# Reading a minibinder interface, mutation by mutation

The surface this binder covers is built from helices, strands and loops, with aromatic and aliphatic side chains lying among charged groups and exposed backbone. It belongs to an aminoglycoside phosphotransferase domain-containing protein from Emmonsia crescens.

Target sequence: MPLAGPFKTIKEFHDWFSTWPQLRVLGSLKYPDPYREFLPDDGTIKFTHGDLHRENIMISSTSPPRVLAVIDWTHAGWYPDYWEYCKAMYTSDYAGEWRNIWIPKFLDQYAAVDAVFGIYVMAIGAV

Starting minibinder, 63 residues: MEEIAKELKEAVELQQKAGKKLLDGIIKSDDVEEDDDYYYVKSGDFEFIYDKKTKKPIIVRIK

Predicted starting complex, target first:
Amino acid sequence: MPLAGPFKTIKEFHDWFSTWPQLRVLGSLKYPDPYREFLPDDGTIKFTHGDLHRENIMISSTSPPRVLAVIDWTHAGWYPDYWEYCKAMYTSDYAGEWRNIWIPKFLDQYAAVDAVFGIYVMAIGAV
Amino acid sequence: MEEIAKELKEAVELQQKAGKKLLDGIIKSDDVEEDDDYYYVKSGDFEFIYDKKTKKPIIVRIK
């Protein structure tokens, strides 16, 4: 992962974040990014787990079942407000129940960012 | 099913409260770099800046 920042604003972060598809494919910045407008510059920074997939959420075997723990905080930190939702959507099975039923029930949804998030994260590598 | 979804949502809300308390502790510690306007904090996959005037985290850096 390339070092960058610190960024003074979330807009500066998005300007940097959005460079990566062209850098990976073209080796330089040749065109305006057609997806840049989906990254919201007026958002906030929130404390984020960063790796909310089913294996990191422990559920009891009781009836009714209960949430026992959320584990593996190695990715935790402060991220843009959309990061928890979009990262969870990105790491989940596209056709799966976790992605399509559960995540929308307990995380605030950021559909516009979700539409483009994978392009940027894939270009950067492991985030 | 609705009970688990509710518990998960409450866990996320608790996560936010814990994050606020953690942030308050971090900015009071001697381990944080600072200048007149900002604290510079390394956390998770990002390095971020805490704005002393707005009292909110801003700006992220990928490690």

Every structure and effect here is computed rather than measured, resting on a model's assessment of a predicted interface. Each variant is made from the best binder so far, the template, and compared with it.

## Val60Leu

What does a longer side chain do in the binder's fourth strand? Val60Leu is predicted to be neutral, so the template stays. Valine only grazes target Phe13, Trp78, Tyr79 and Pro80, and leucine is just as loosely placed near Ala4, Gly5 and Phe7.

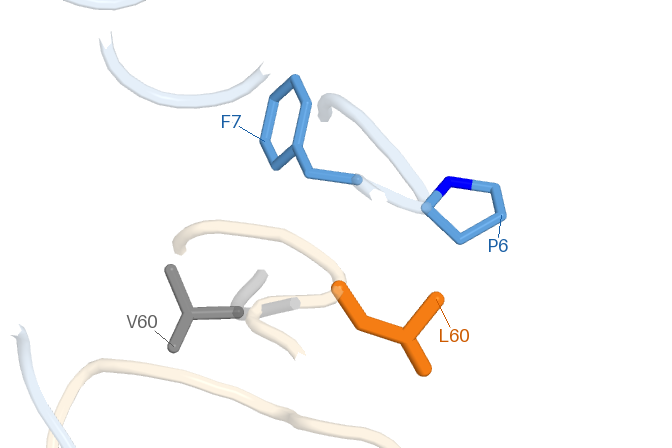
Val60Leu near target Pro6 and Phe7, with the old side chain gray, the new one orange and target residues blue. Each close-up shows one of several predicted models, with close polar atoms joined by dashes; the text goes by what most predictions agree on, which may be fewer bonds.

## Ile62Phe

How does a ring near the binder's end fare? Ile62Phe ranks level with the template and is not kept. Phenylalanine retains isoleucine's contacts with target Phe13 and Trp16 and adds Met1, Tyr79 and Trp83, yet the extra packing brings no evident gain.

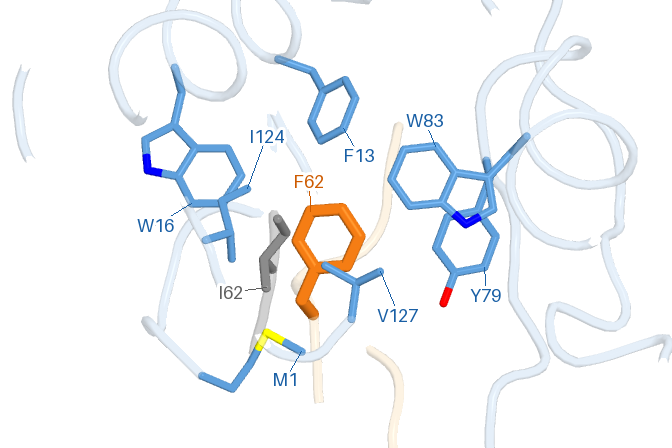
Ile62Phe with target Met1, Phe13, Trp16, Tyr79 and Trp83.

## Val12Met

What if a valine in the binder's helix becomes methionine? Val12Met scores above the template and replaces it. Valine rests against target Phe106 and Leu107, while methionine also reaches Leu52. Its long, flexible chain probably fills this hydrophobic patch more completely.

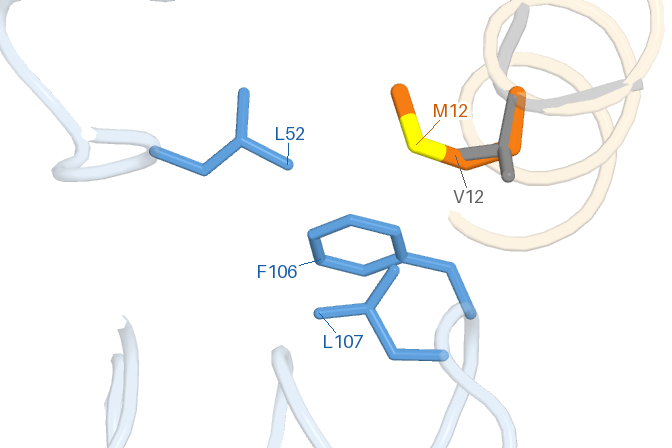
Val12Met with target Leu52, Phe106 and Leu107.

## Gln15His/Tyr38Arg/Val60Ile

What happens when helix and strands change together? Gln15His/Tyr38Arg/Val60Ile ranks far worse, cannot be placed reliably, and is dropped. Binder Gln15 lies against target Phe47 and Trp73 and hydrogen-bonds to Glu84 and the Phe47 backbone. The other two positions hardly meet the target, making histidine the likeliest cause, though an unproven one.

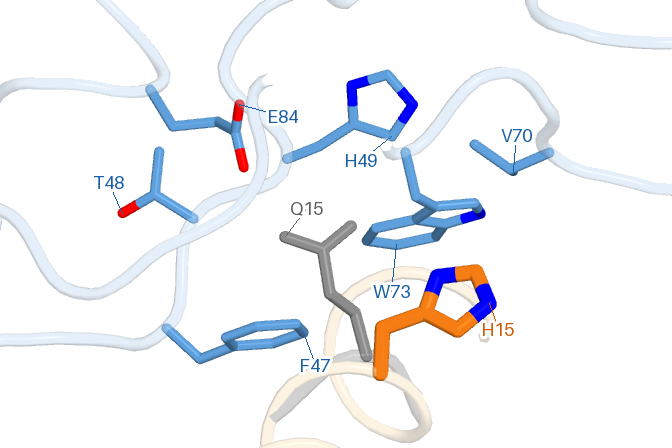
Gln15His with target Phe47, Trp73 and Glu84.

## Gln16Arg

Can arginine stand in for the neighboring glutamine? Gln16Arg is predicted to impair binding severely, and the template stands. Glutamine hydrogen-bonds to the backbone of target Phe47. A longer, charged side chain may not fit there, but no dependable pose emerges to show it.

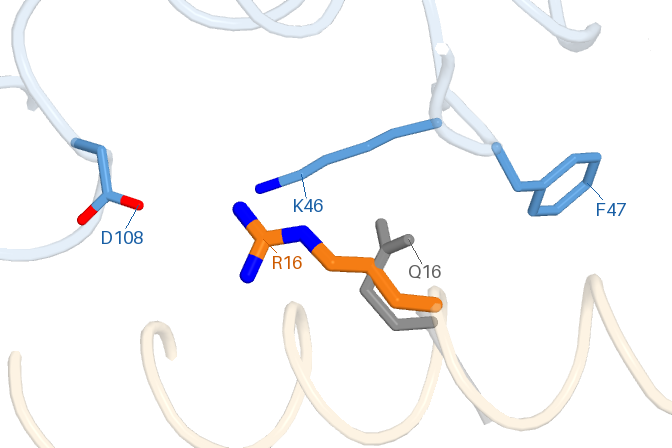
Gln16Arg with target Lys46, Phe47 and Asp108.

## Glu7Lys/Leu23Phe/Phe46Asn

What about reversing a charge while adding one ring and removing another? Glu7Lys/Leu23Phe/Phe46Asn scores far below the template, with an uncertain pose, and is discarded. Binder Glu7 forms a salt bridge with target Arg66, which lysine could repel. But the replaced leucine touches target Trp78, and the phenylalanine target Ala76 and Gly77, so any of the three could contribute.

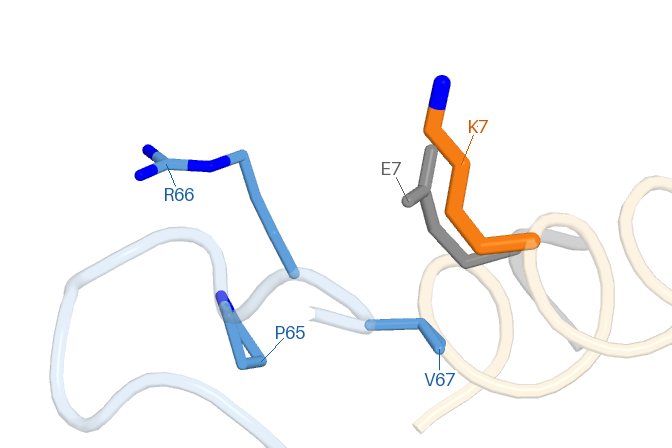
Glu7Lys with target Pro65, Arg66 and Val67.

## Gln15Asn/Gln16Asn/Phe46Val

How do shorter side chains behave? With Gln15Asn/Gln16Asn/Phe46Val, the modelled interface deteriorates sharply, leaving no trustworthy pose, and the template stays. Asparagine keeps the amide but may fall short of the target Phe47 backbone, which both glutamines reach. Losing the binder's Phe46 ring could matter too.

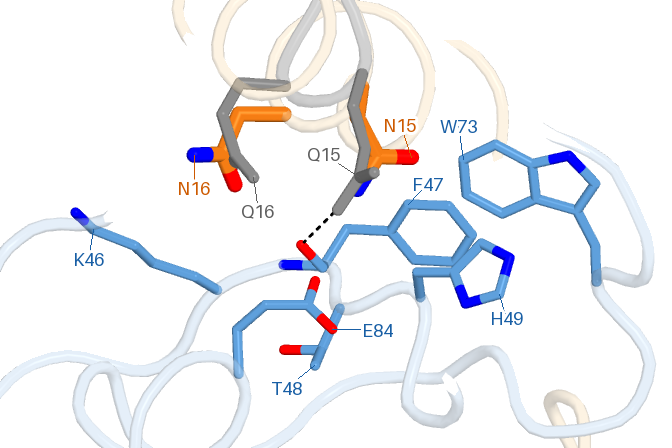
Gln15Asn/Gln16Asn with target Lys46, Phe47, Trp73 and Glu84.

## Glu7Gln/Gln15Met/Val60Ile

What follows from a less polar binding face? Glu7Gln/Gln15Met/Val60Ile is predicted to be neutral and is not adopted. Binder Gln7 loses the salt bridge but keeps a hydrogen bond to the target Val67 backbone. Methionine gives up position 15's hydrogen bonds while nestling against target Phe47, His49 and Trp73, and isoleucine engages target Phe7 and Phe13. Added packing may offset the polar losses.

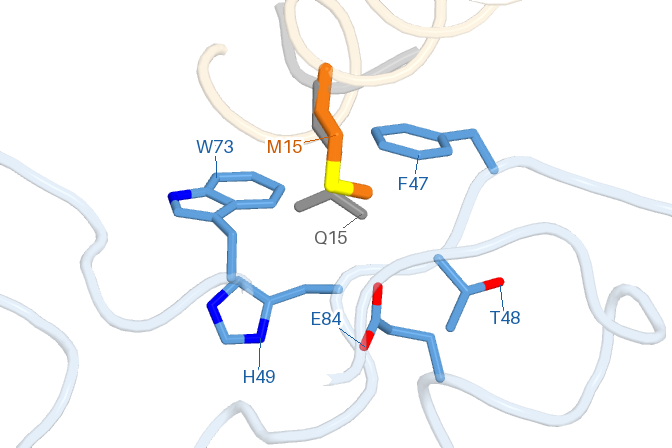
Gln15Met with target Phe47, His49, Trp73 and Glu84.

## Met12Ile/Val41Ile/Ile58Lys

Suppose position 12 is branched again, alongside two strand mutations: what then? Met12Ile/Val41Ile/Ile58Lys ranks worse and is set aside. Like valine, isoleucine misses target Leu52, consistent with a need for reach. However, binder position 58 also loosens its contact with target Lys8, so the cause is not isolated. Position 41 makes no lasting contact either way.

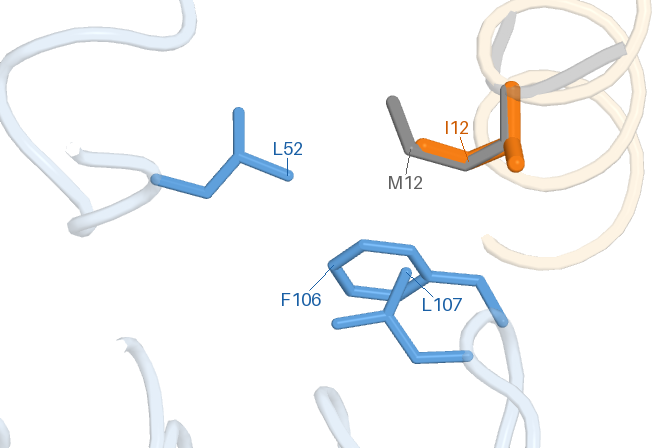
Met12Ile with target Leu52, Phe106 and Leu107.

## Glu2Asp/Lys21Tyr/Pro57Ala

What comes of changing a strand proline and two outlying residues? Glu2Asp/Lys21Tyr/Pro57Ala scores far above the template and takes its place.

The pose shifts. Where proline meets target Ile45 and Trp78, alanine meets Trp73. Binder Phe48 moves from target Trp78 to Phe47 and Trp73, and binder Phe46 from target Ala76 and Gly77 to Val67. Removing proline's rigid ring may let the sheet settle differently, since binder Asp2 only brushes target Lys105 and binder Tyr21 has no steady partner. Still, the credit belongs to the three together.

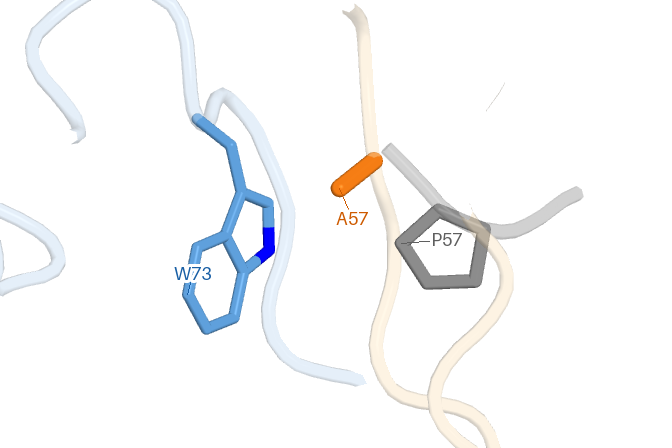
Pro57Ala with target Trp73, the old binder overlaid on the new pose.

## Asp2Tyr/Gln15Trp/Gly19Leu

How does the interface respond to more bulk? Asp2Tyr/Gln15Trp/Gly19Leu is predicted to be strongly deleterious and is not kept. Tryptophan replaces the glutamine fitted among target Phe47, Trp73 and Glu84, while leucine replaces a glycine close to target Phe47 and Trp78. Crowding is plausible, but the pose is unresolved and the tyrosine's part unknown.

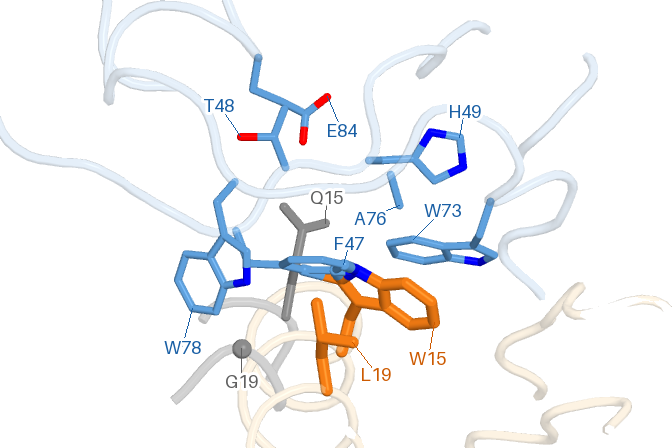
Gln15Trp/Gly19Leu with target Phe47, Trp73, Trp78 and Glu84.

## Ala11Gln/Ala57Gly/Ile59Phe

And if two side chains grow while another disappears? Ala11Gln/Ala57Gly/Ile59Phe ranks far worse, finds no convincing placement, and leaves the template unchanged. In that template, binder Ile59 pairs backbone to backbone with target Val70 and leans on Val70 and Trp73. Binder Ala11 also sits near target Val70. Larger residues might disrupt this pairing, and glycine might loosen the strand.

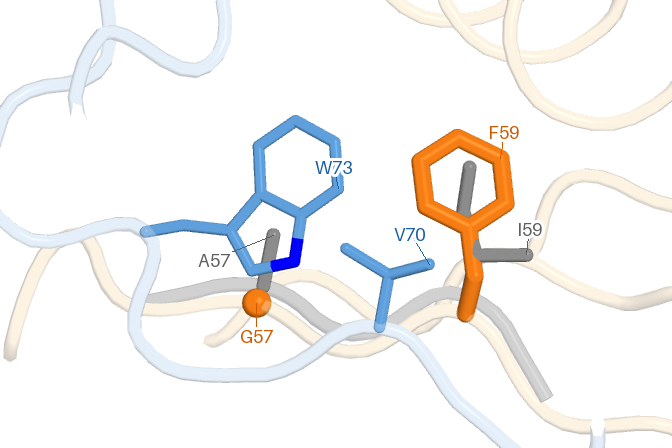
Ala57Gly/Ile59Phe with target Val70 and Trp73.

## Glu7Tyr

Does an aromatic residue suit position 7? Glu7Tyr scores far below the template and is rejected. Tyrosine lies against target Arg66 and Val67 but loses both the salt bridge and the backbone hydrogen bond. The earlier neutral variant with glutamine lacks only the bridge here, which points toward the hydrogen bond or the ring's bulk as the cause.

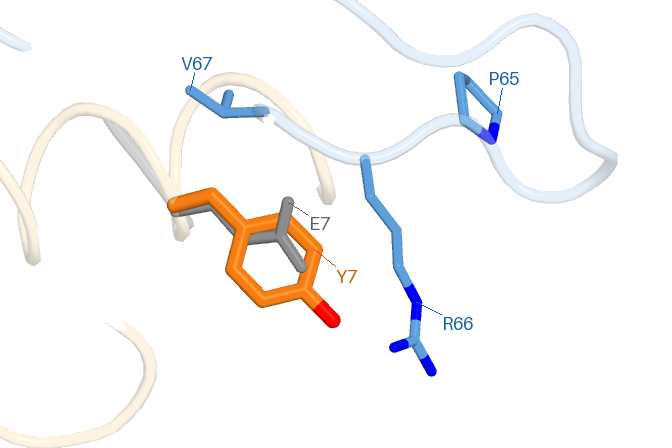
Glu7Tyr with target Pro65, Arg66 and Val67.

## Ala5Met

What does methionine do early in the helix? Ala5Met scores about the same, so alanine stays. Alanine contacts target Lys105, and methionine adds Trp102 and Phe106. The contacts do not explain why this broader packing earns nothing.

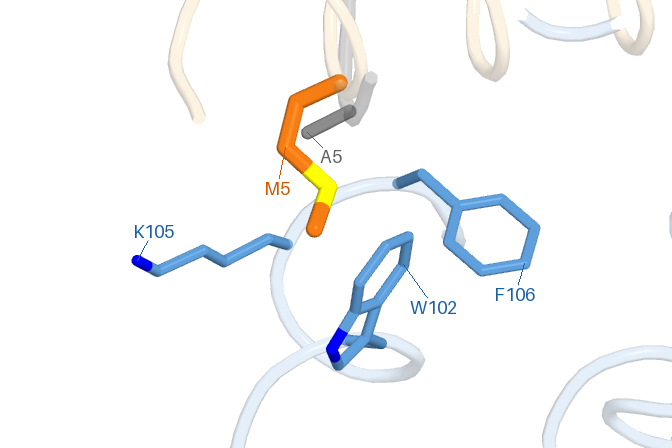
Ala5Met with target Trp102, Lys105 and Phe106.

## Ile4Leu/Glu7Gln/Glu47Met

What if two acidic groups go and an isoleucine becomes leucine? Ile4Leu/Glu7Gln/Glu47Met is predicted to improve binding and becomes the template. Leucine keeps contact with target Ile59, Pro65, Arg66 and Trp102 but leaves Val67. Glutamine preserves the hydrogen bond to target Val67 without the Arg66 salt bridge, while binder Asp2 gains a bridge to target Lys105. Binder position 47 still has no steady target contact. No single mutation can claim the gain.

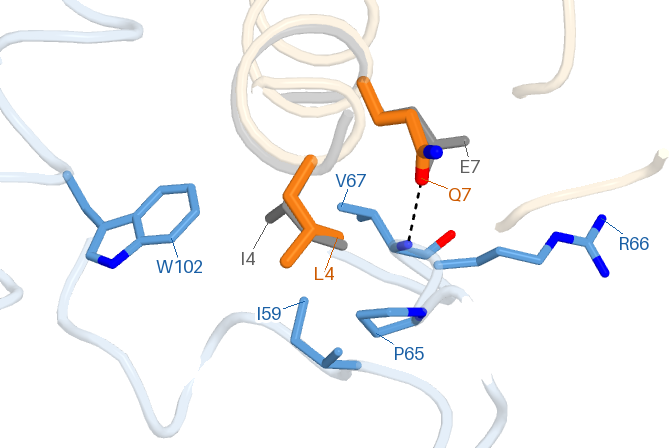
Ile4Leu/Glu7Gln with target Ile59, Pro65, Arg66, Val67 and Trp102.

## Ala57Glu

How does a charge fare at position 57? Ala57Glu is predicted to be neutral and is not carried forward. Glutamate keeps alanine's contact with target Trp73 and adds Phe47, perhaps balancing extra packing against the cost of partly burying a charge.

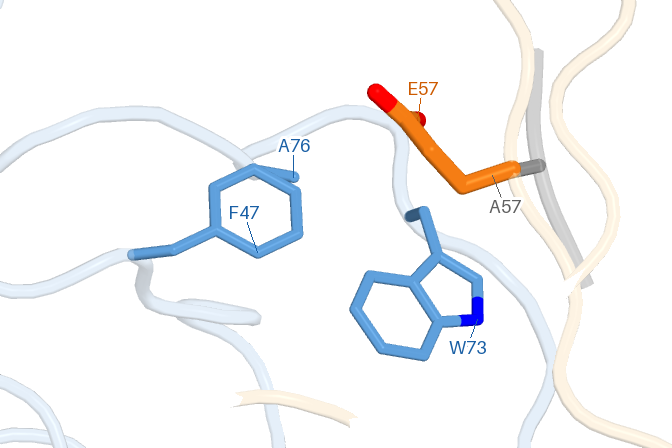
Ala57Glu with target Phe47, Trp73 and Ala76.

## What the target asks of a binder

The best design combines Glu2Asp/Ile4Leu/Glu7Gln/Val12Met/Lys21Tyr/Glu47Met/Pro57Ala. It ranks far better than the start, and its interface is predicted with confidence.

Final sequence: MDELAKQLKEAMELQQKAGKYLLDGIIKSDDVEEDDDYYYVKSGDFMFIYDKKTKKAIIVRIK

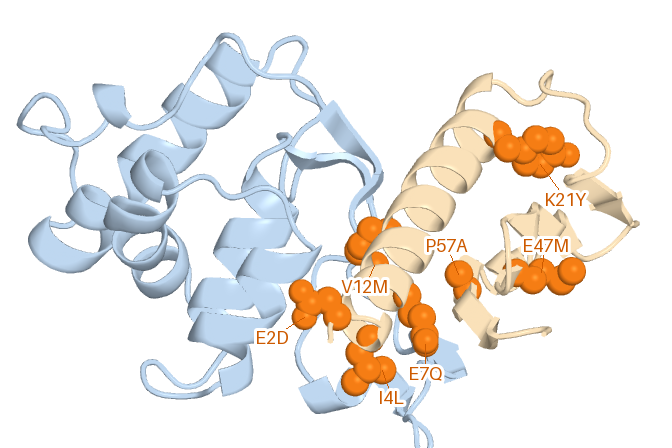
The final complex, with the target pale blue, the binder pale orange and side chains that differ from the start as orange spheres.

The predictions favor a helix that combines hydrophobic reach with hydrogen bonds to the target backbone. Binder Leu8 and Met12 cover the patch around target Phe106, with methionine extending to Leu52. Glutamines at binder positions 7, 15 and 16 bond to the backbone of target Val67 or Phe47, although glutamate also serves at 7 and methionine is tolerated at 15 in one combination.

In the binder's sheet, the favored arrangement sets Phe46 on target Val67, and Phe48 and a non-proline residue 57 on target Trp73. Binder Ile59 and Arg61 pair with the backbone of target Val70 and Leu68.

The predictions argue most directly against tyrosine at binder position 7 and arginine at 16. Combined mutations also caution against lysine at 7, isoleucine at 12, histidine or tryptophan at 15, shortened amides at 15 and 16, and added bulk at 11, 19 and 59. Extra contact alone, as at 5 and 62, is not enough to improve predicted binding.